# Redesigning a nanobody against a flatworm intraflagellar transport protein

The starting design was a 116-residue nanobody (VHH) for which modelling found no reliable placement on the target. That target was the intraflagellar transport protein 22 homolog from Platyhelminthes, possibly just one domain of it. Every structure and effect on binding described here came from computation rather than experiment.

Target sequence: MNRLKLLVVGPIECGKSYLCNFLSESVEQVSEEYRPTCGVRIIEYELNTTIVNKPCKVELELWDLSGNRKYESCWPACFKGSHGIIFVYNPDHSEHIKELEDWYALIF

Starting nanobody: EVQLVESGGGLVQAGGSLRLFCAASGFTSDSRFTAWLRQAPGKRREWVALITSDGNSYYADSVKDRFTISRDNAKNTVSLQMNSLKPEDTAIYFCARREEGSRFLWGQGTQVTVSS

Predicted starting complex, target first:
């Protein structure tokens, strides 16, 4: 079984919740956990897909990081074992791009 | 502009130790966290260690129990003590600092080479 951990990062107002809600409607959600001390929601999905013409089951862990900056010091601990990051940002705020680049460089 | 400056890198035998230091080239605001990262030849940059403003420390599994990150508030520096060094620890080591004003500061890196 293939296991992927993805981070979802971005400001609270940028529609991050819509992405997570869309995934919850499109694939089978297996579990959900909230860690209030870190402000992170961990959602586990199961995907059945085809990779290189072979059926494959993938366990997806989505780590939805809070946009509230008071939890920012907890985010580096959440990076451990991550395979990718989904940045949700407002394109009308050019400063978001530089901040995302810095976070990407820190994680990967 | 303000940059971070790493120091303490060099050549060391396997099993040896080095201590890296990270300092700013100019004025800084209060830190939220400071991290050490490394990049080995031909590999992607990886996170190594991090210390938060409240003093909590975090480590990648590959360096846990061998590396120690610490902060010296009097000198406004962050250091990385590296013990029991292995050839796979050979890399350019970078520090990054996240400030209260949401500014990221980055260093140019210092080379660490561990020979067998």
């Amino acid at each position: 079984m293939n296991r992927l951990k993805l981070l979802v990062v971005g400001p609270i107002e940028c529609g991050k919740s819509y992405l997570c809600n869309f995934l919850s409607e499109s694939v089978e959600q297996v579990s959900e956990e909230y860690r209030p001390t870190c402000g992170v929601r961990i959602i586990e999905y199961e995907l059945n897909t085809t990779i290189v013409n072979k059926p494959c089951k993938v366990e997806l862990e989505l780590w939805d990081l809070s946009g509230n900056r008071k939890y920012e010091s907890c985010w580096p601990a959440c990076f451990k074992g991550s395979h990718g990051i989904i940045f949700v940002y407002n394109p009308d705020h050019s400063e978001h791009i530089k901040e995302l680049e810095d976070w990407y460089a820190l994680i990967f | 502009e303000v940059q971070l400056v790493e120091s303490g890198g060099g050549l060391v035998q396997a099993g040896g130790s080095l201590r890296l230091f990270c300092a700013a080239s100019g004025f800084t605001s209060d830190s939220r966290f400071t991290a050490w990262l490394r990049q080995a030849p031909g590999k992607r940059r990886e996170w190594v260690a991090l210390i938060t403003s409240d003093g909590n420390s975090y480590y990648a599994d590959s360096v846990k129990d061998r590396f120690t990150i610490s902060r010296d508030n009097a000198k406004n520096t962050v250091s990385l003590q590296m013990n029991s060094l292995k050839p796979e620890d050979t890399a350019i080591y970078f520090c990054a600092r996240r400030e209260e004003g949401s500014r990221f500061l980055w260093g140019q890196g210092t080379q660490v080479t561990v020979s067998s």

Residues are numbered sequentially along each chain, not by an antibody scheme. Substitutions always refer to the binder, whose variable loops are CDR1, CDR2 and CDR3.

## Phe33Asn, Leu50Trp, Arg98Trp and Phe104Tyr

Summary for Phe33Asn, Leu50Trp, Arg98Trp and Phe104Tyr: a predicted setback. The candidate exchanged an aromatic ring for a polar group in CDR1 and added bulky rings to CDR2 and CDR3. Neither it nor the start docked convincingly, so contacts could not explain the decline.

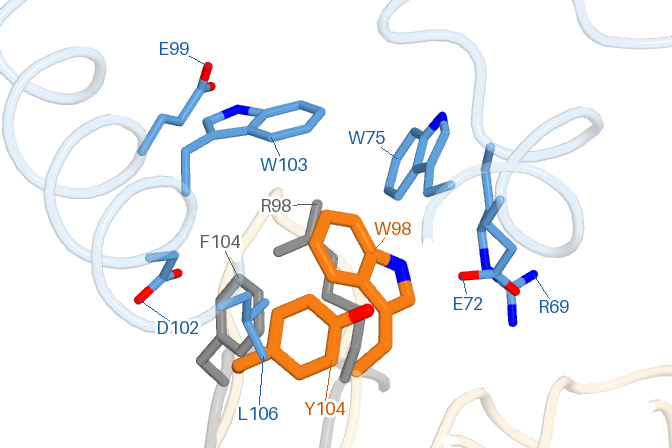
Arg98Trp and Phe104Tyr with target Arg69, Glu72, Trp75, Asp102 and Leu106, showing old side chains in gray, new ones in orange and target residues in blue. These views use one predicted model apiece and draw its polar contacts as dashes; only those that persist from model to model count as bonds in the text.

## Arg32Gln and Ser102Thr

Against the target, the Arg32Gln and Ser102Thr variant was predicted to perform on par with the start. Removing a CDR1 charge and adding a methyl group in CDR3 left the placement unresolved, and neither substitution was kept.

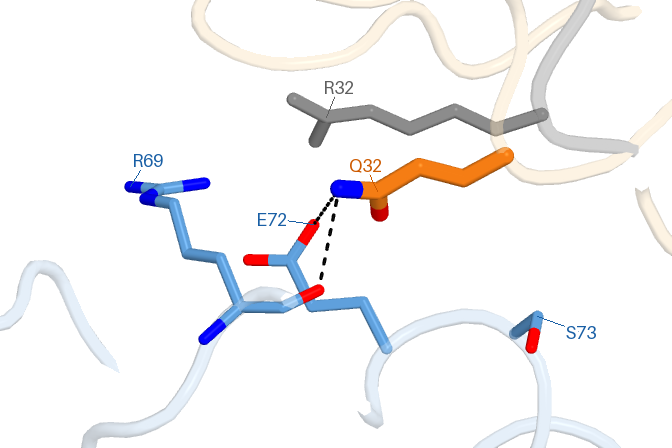
Arg32Gln with target Arg69, Glu72 and Ser73.

## Arg32Leu, Phe33Ile, Tyr58Phe and Ser102Ala

Carrying Arg32Leu, Phe33Ile, Tyr58Phe and Ser102Ala, the nanobody was expected to bind more weakly than the start. The set stripped polar groups from all three loops, but this greasier surface still found no definite site.

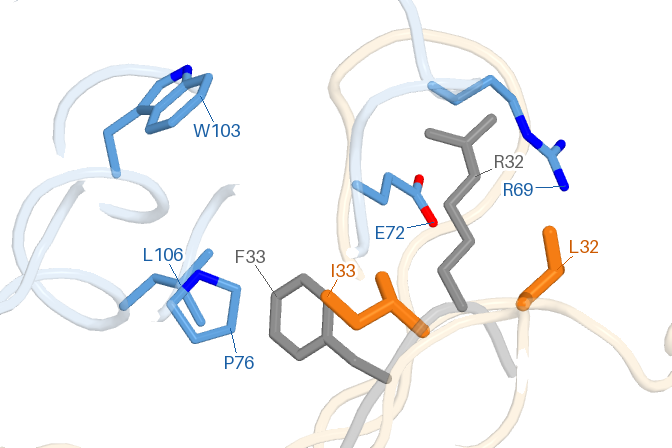
Phe33Ile and Arg32Leu with target Arg69, Glu72, Pro76, Trp103 and Leu106.

## Arg98Lys and Phe104Pro

When Arg98Lys and Phe104Pro were introduced, predicted binding weakened. Lysine preserved the charge in CDR3, whereas proline restricted the backbone and removed its amide hydrogen. Without a trustworthy complex, the cause remained open.

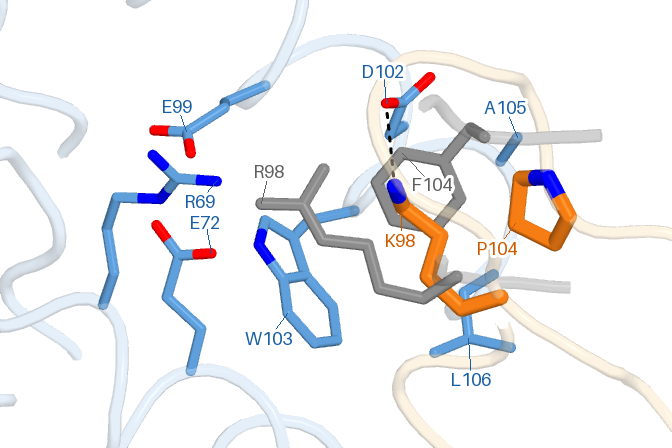
Arg98Lys and Phe104Pro with target Arg69, Glu72, Asp102, Trp103 and Leu106.

## Ala35Val and Phe104Pro

Summary for Ala35Val and Phe104Pro: a setback in predicted binding. This time the proline accompanied a larger CDR1 side chain, again with no dependable placement. Its recurrence cast suspicion on it, though it was never tested alone. The start remained the best design so far.

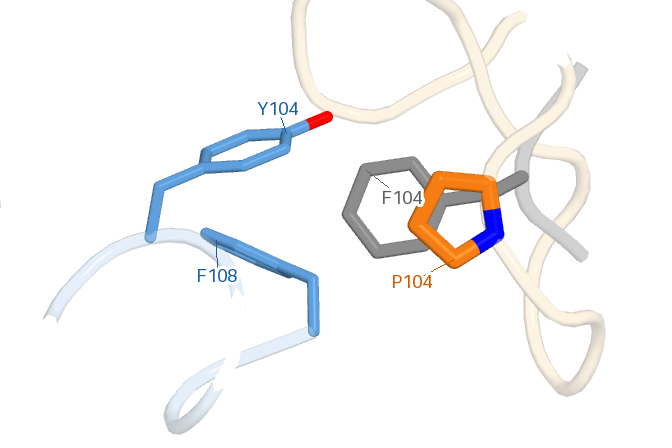
Phe104Pro with target Tyr104 and Phe108, the old binder laid onto the new pose.

## Thr52Pro and Glu100Asp

Against the target, the Thr52Pro and Glu100Asp variant performed better than the start in the model. A credible complex emerged, with the binder's Pro52 in CDR2 resting against target Ser73 and Pro76, both helical residues. Its Asp100 in CDR3 made no consistent contact.

Proline offers a compact nonpolar ring and stiffens a loop, which may have helped CDR2 settle, although the pairing prevented assigning credit. Both substitutions were carried forward.

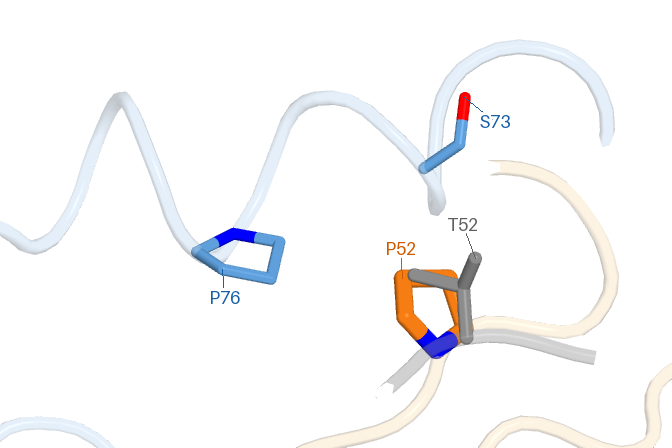
Thr52Pro with target Ser73 and Pro76.

## Asp30Asn, Ser31Trp, Phe33Gly and Ala35Ile

Carrying Asp30Asn, Ser31Trp, Phe33Gly and Ala35Ile, the nanobody was predicted to bind far more weakly than the best design so far. Before this CDR1 rewrite, binder Asp30 formed a salt bridge with target Arg69, and binder Ser31 hydrogen-bonded to target Glu72. The binder's Phe33 covered target Glu72, Trp75 and Pro76, while its Ala35 grazed target Leu106.

The candidate had no reliable placement. Losing the charge, the small hydroxyl or the aromatic ring could each have contributed.

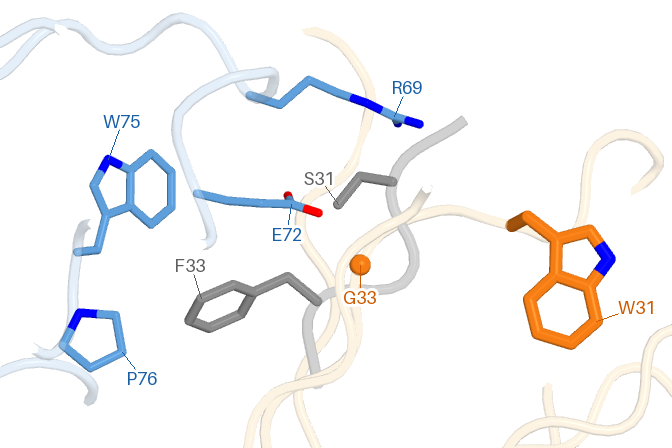
Phe33Gly and Ser31Trp with target Arg69, Glu72, Trp75 and Pro76.

## Arg103Leu and Phe104Leu

With Arg103Leu and Phe104Leu introduced into CDR3, predicted binding improved greatly. The binder's Arg103 had lain against target Glu99, whereas its Leu103 nestled against target Trp75, Asp102 and Trp103. Its Phe104 had contacted only target Leu106. The replacement leucine kept that contact, added packing against target Asp102, and hydrogen-bonded through its backbone to target Lys98 and Asp102.

Elsewhere, binder Phe33 reached target Leu106 and binder Trp47 hydrogen-bonded to the backbone of target Ile107, while hydrogen bonds from binder Ser53, Arg98 and Ser102 disappeared. The leucines plausibly fitted the hydrophobic patch better and let the backbone approach polar partners. Both were kept.

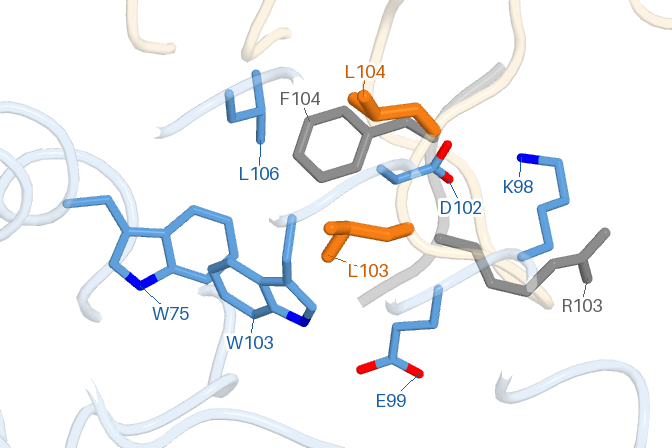
Phe104Leu and Arg103Leu with target Trp75, Lys98, Glu99, Asp102, Trp103 and Leu106.

## Asp30Glu, Ser31Val, Phe33Tyr and Asp54His

Summary for Asp30Glu, Ser31Val, Phe33Tyr and Asp54His: a large predicted setback. Previously, binder Asp30 and Ser31 leaned on target Arg69, and binder Asp54 in CDR2 brushed target Ser73. The candidate no longer docked with confidence.

Valine could not reproduce serine's side-chain hydrogen bond to target Glu72, and tyrosine brought a hydroxyl toward the largely nonpolar patch of target Trp75, Pro76 and Leu106. Either might have hurt, but neither was isolated.

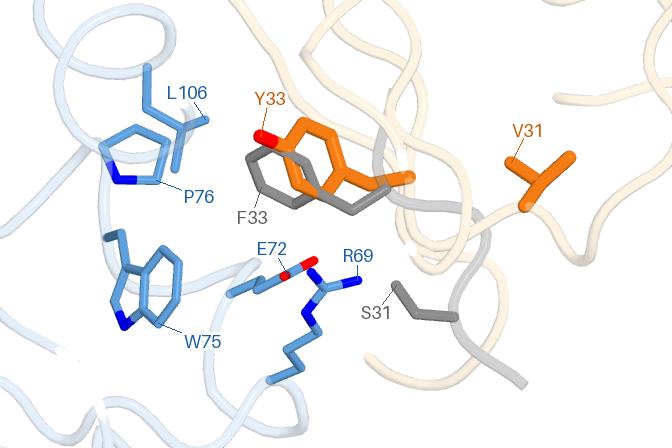
Phe33Tyr and Ser31Val with target Arg69, Glu72, Trp75, Pro76 and Leu106.

## Phe33Leu and Leu50Ile

Against the target, the Phe33Leu and Leu50Ile variant was modelled as roughly equal to the best design so far. Binder Leu33 only skimmed target Glu72 and Trp75, where phenylalanine had packed broadly. In CDR2, binder Ile50 lightly touched target Pro76 and Leu106, where leucine had sat against the proline.

Gains elsewhere may have compensated: binder Ser29 hydrogen-bonded to target Arg69, and binder Pro52 and Asp54 settled against target Pro76 and Ser73, respectively. The pair was not kept.

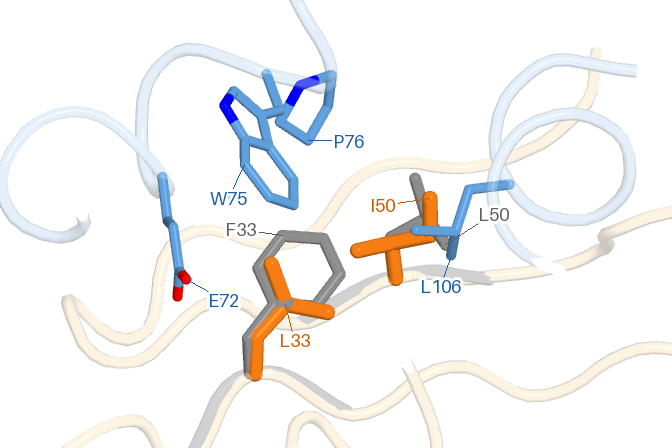
Phe33Leu and Leu50Ile with target Glu72, Trp75, Pro76 and Leu106.

## Tyr58Arg, Arg98Thr, Asp100Glu and Gly101Lys

Carrying Tyr58Arg, Arg98Thr, Asp100Glu and Gly101Lys, the nanobody was predicted to bind more strongly than the best design so far. In CDR2, binder Arg58 lay against target Pro76 as tyrosine had. In CDR3, binder Thr98 retained contact with target Trp75 but gave up arginine's salt bridge to target Glu72. The restored binder Glu100 just reached target Arg69, and position 101 still had no steady partner.

Meanwhile, binder Ser53 gained backbone and side-chain hydrogen bonding to target Glu72, and binder Pro52 packed against target Pro76. The shorter threonine may have freed the glutamate for CDR2, a reminder that a salt bridge can be dispensable. All four substitutions were carried forward.

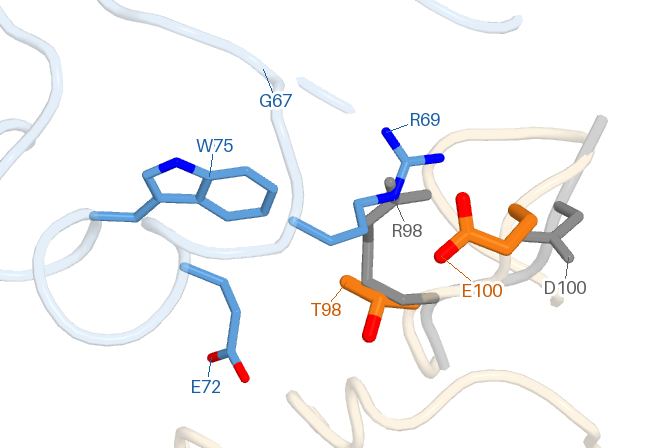
Arg98Thr and Asp100Glu with target Gly67, Arg69, Glu72 and Trp75.

## Asp54Glu and Leu104Val

Once Asp54Glu and Leu104Val were introduced, predicted binding weakened sharply. Binder Asp54 had rested on target Ser73, while binder Leu104 had packed against target Asp102 and Leu106 and supplied backbone hydrogen bonds. The candidate lacked a credible placement. Valine is shorter and branches nearer the backbone, so it may have fitted poorly, though the longer glutamate could also have interfered.

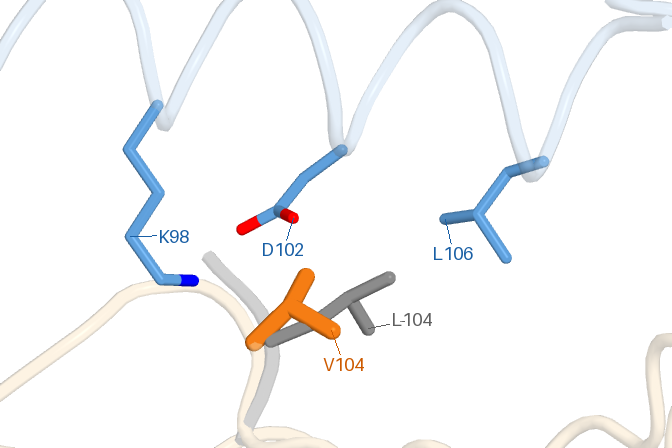
Leu104Val with target Lys98, Asp102 and Leu106, the variant laid onto the earlier design's pose.

## Arg58Met and Glu99Trp

Against the target, the Arg58Met and Glu99Trp variant was computed to perform far worse than the best design so far. Binder Met58 extended arginine's contact with target Pro76 to Ala77 and Lys80, and binder Trp99 preserved the backbone hydrogen bond to target Arg69.

Binder Arg32, Asp54 and Thr98 also gained contacts, but binder Ser31 left target Arg69, binder Pro52 left target Pro76, and binder Ser53 lost its backbone bond to target Glu72. Removing a negative charge near target Arg69 might have mattered, but the contacts did not clearly explain so large a drop.

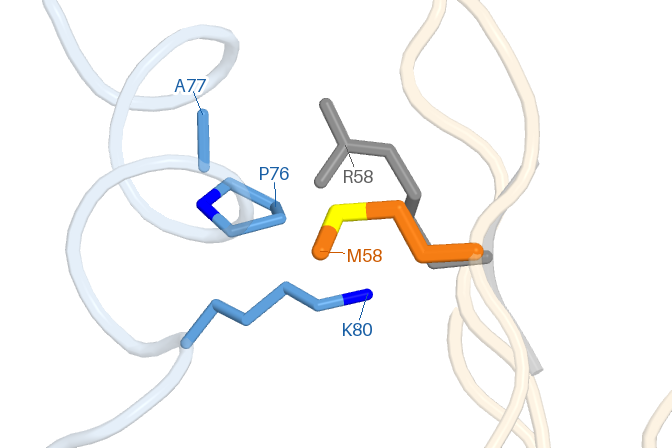
Arg58Met with target Pro76, Ala77 and Lys80.

## Asp54Asn and Leu104Ala

Carrying Asp54Asn and Leu104Ala, the nanobody was expected to be a much weaker binder than the best design so far. Its placement became uncertain. Asparagine neutralized the residue beside target Ser73, and alanine removed most of the side chain that had met target Asp102 and Leu106. Lost packing was a plausible cause, but the effects of the two positions could not be separated.

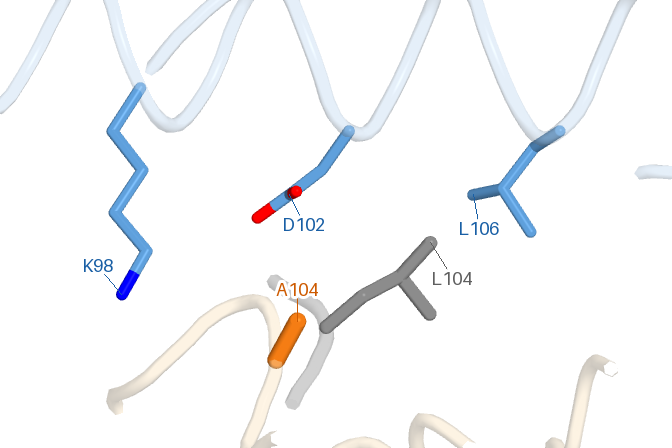
Leu104Ala with target Lys98, Asp102 and Leu106.

## Phe33Leu and Leu104Phe

When Phe33Leu and Leu104Phe were introduced, modelled binding fell steeply. Both original binder side chains had touched target Leu106, and swapping them left no convincing complex. Phe33Leu had been tolerated alongside Leu50Ile in an earlier background, so suspicion fell more on Leu104Phe, whose rigid ring may have hindered backbone bonding to target Lys98 and Asp102.

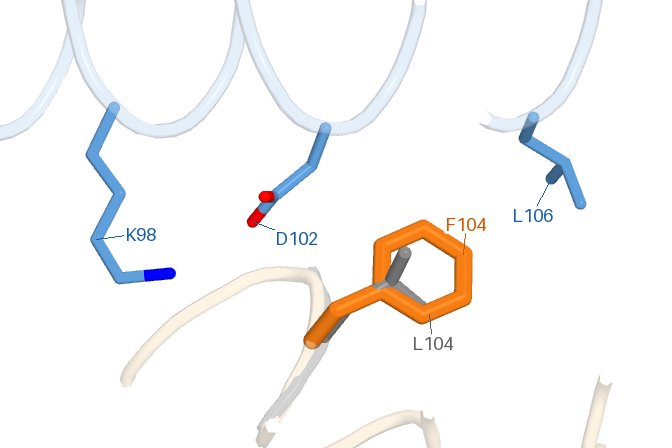
Leu104Phe with target Lys98, Asp102 and Leu106.

## Leu103Arg and Leu104Phe

With Leu103Arg and Leu104Phe introduced, predicted binding again dropped far below that of the best design so far. Restoring these starting residues removed the leucines that had met target Trp75, Asp102, Trp103 and Leu106, and no reliable placement remained. This reversal supported the value of the leucine pair without ranking its members.

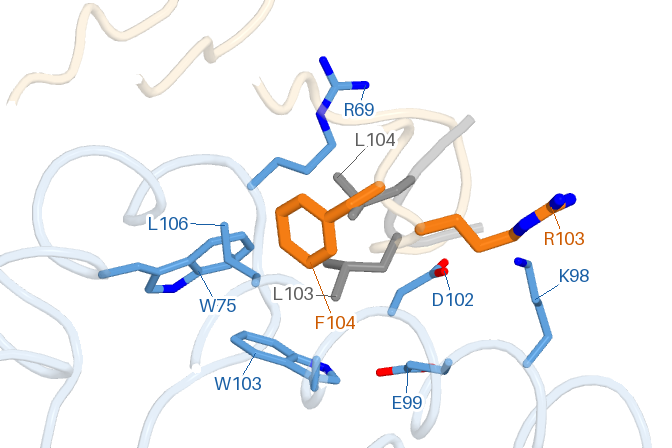
Leu104Phe and Leu103Arg with target Trp75, Lys98, Asp102, Trp103 and Leu106.

## Glu99Met and Ser102Tyr

Summary for Glu99Met and Ser102Tyr: a major predicted setback. Both original CDR3 residues had hydrogen-bonded through their backbones to target Arg69, and the serine had also touched target Lys98.

The candidate docked differently. Binder Met99 met target Phe22, while binder Tyr102 packed against target Tyr18 and Tyr89 and hydrogen-bonded to target Tyr89 and the backbone of target Phe87. These new contacts apparently did not make up for the original arrangement.

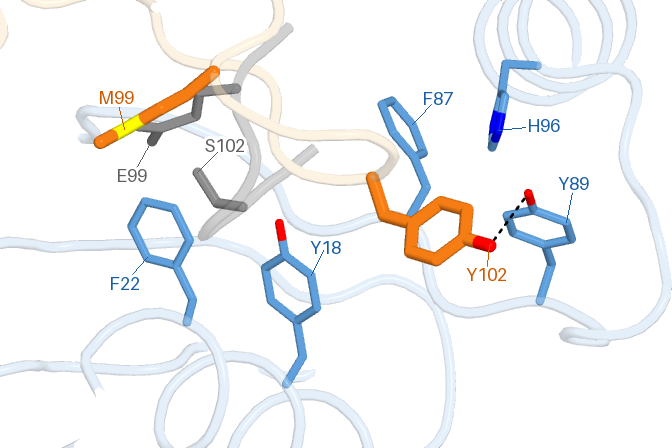
Ser102Tyr and Glu99Met with target Tyr18, Phe22, Phe87, Tyr89 and His96, the old binder laid onto the new pose.

## The overall best design

The best design carried Thr52Pro, Tyr58Arg, Arg98Thr, Gly101Lys, Arg103Leu and Phe104Leu, with position 100 back at glutamate. It was predicted to bind far better than the start, through an interface modelled with moderate confidence.

Final nanobody: EVQLVESGGGLVQAGGSLRLFCAASGFTSDSRFTAWLRQAPGKRREWVALIPSDGNSRYADSVKDRFTISRDNAKNTVSLQMNSLKPEDTAIYFCARTEEKSLLLWGQGTQVTVSS

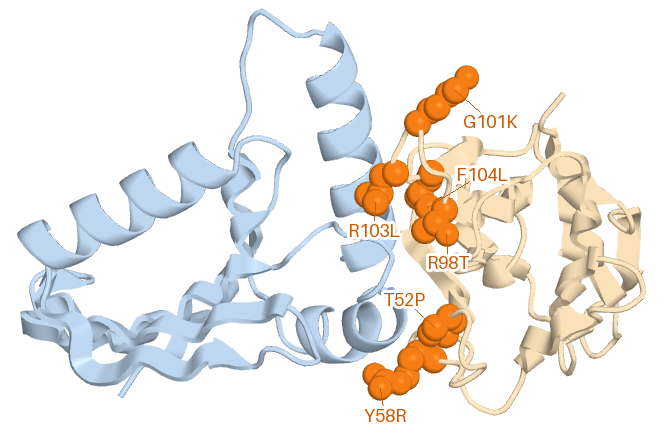
The whole final complex, with the target pale blue, the binder pale orange and side chains that differ from the start as orange spheres.

## What this target wants from a binder

The predictions favored nonpolar coverage of the helical surface formed by target Trp75, Pro76, Trp103 and Leu106. The clearest preference was for the binder's leucine pair at 103 and 104, with the backbone of the latter bonding to target Lys98 and Asp102. Binder Phe33, Leu50 and Pro52 extended that coverage, and leucine at 33 with isoleucine at 50 was tolerated. The binder's framework residues Leu37, Arg44, Trp47 and Trp106 met the target's Tyr104 to Phe108 stretch, but were never varied.

At the polar edge, the favored design had small or acidic side chains: binder Ser31, Glu99 and Ser102 at target Arg69, binder Ser53 at target Glu72, and binder Asp54 at target Ser73. It also had a short threonine at 98 against target Trp75, and arginine at 58 against target Pro76.

The predictions disfavored broad CDR1 rewrites, large hydrophobic residues at binder positions 99 and 102, and replacements for binder Asp54 or Leu104. Because substitutions always came in groups, these preferences were firmer for combinations than for any single residue.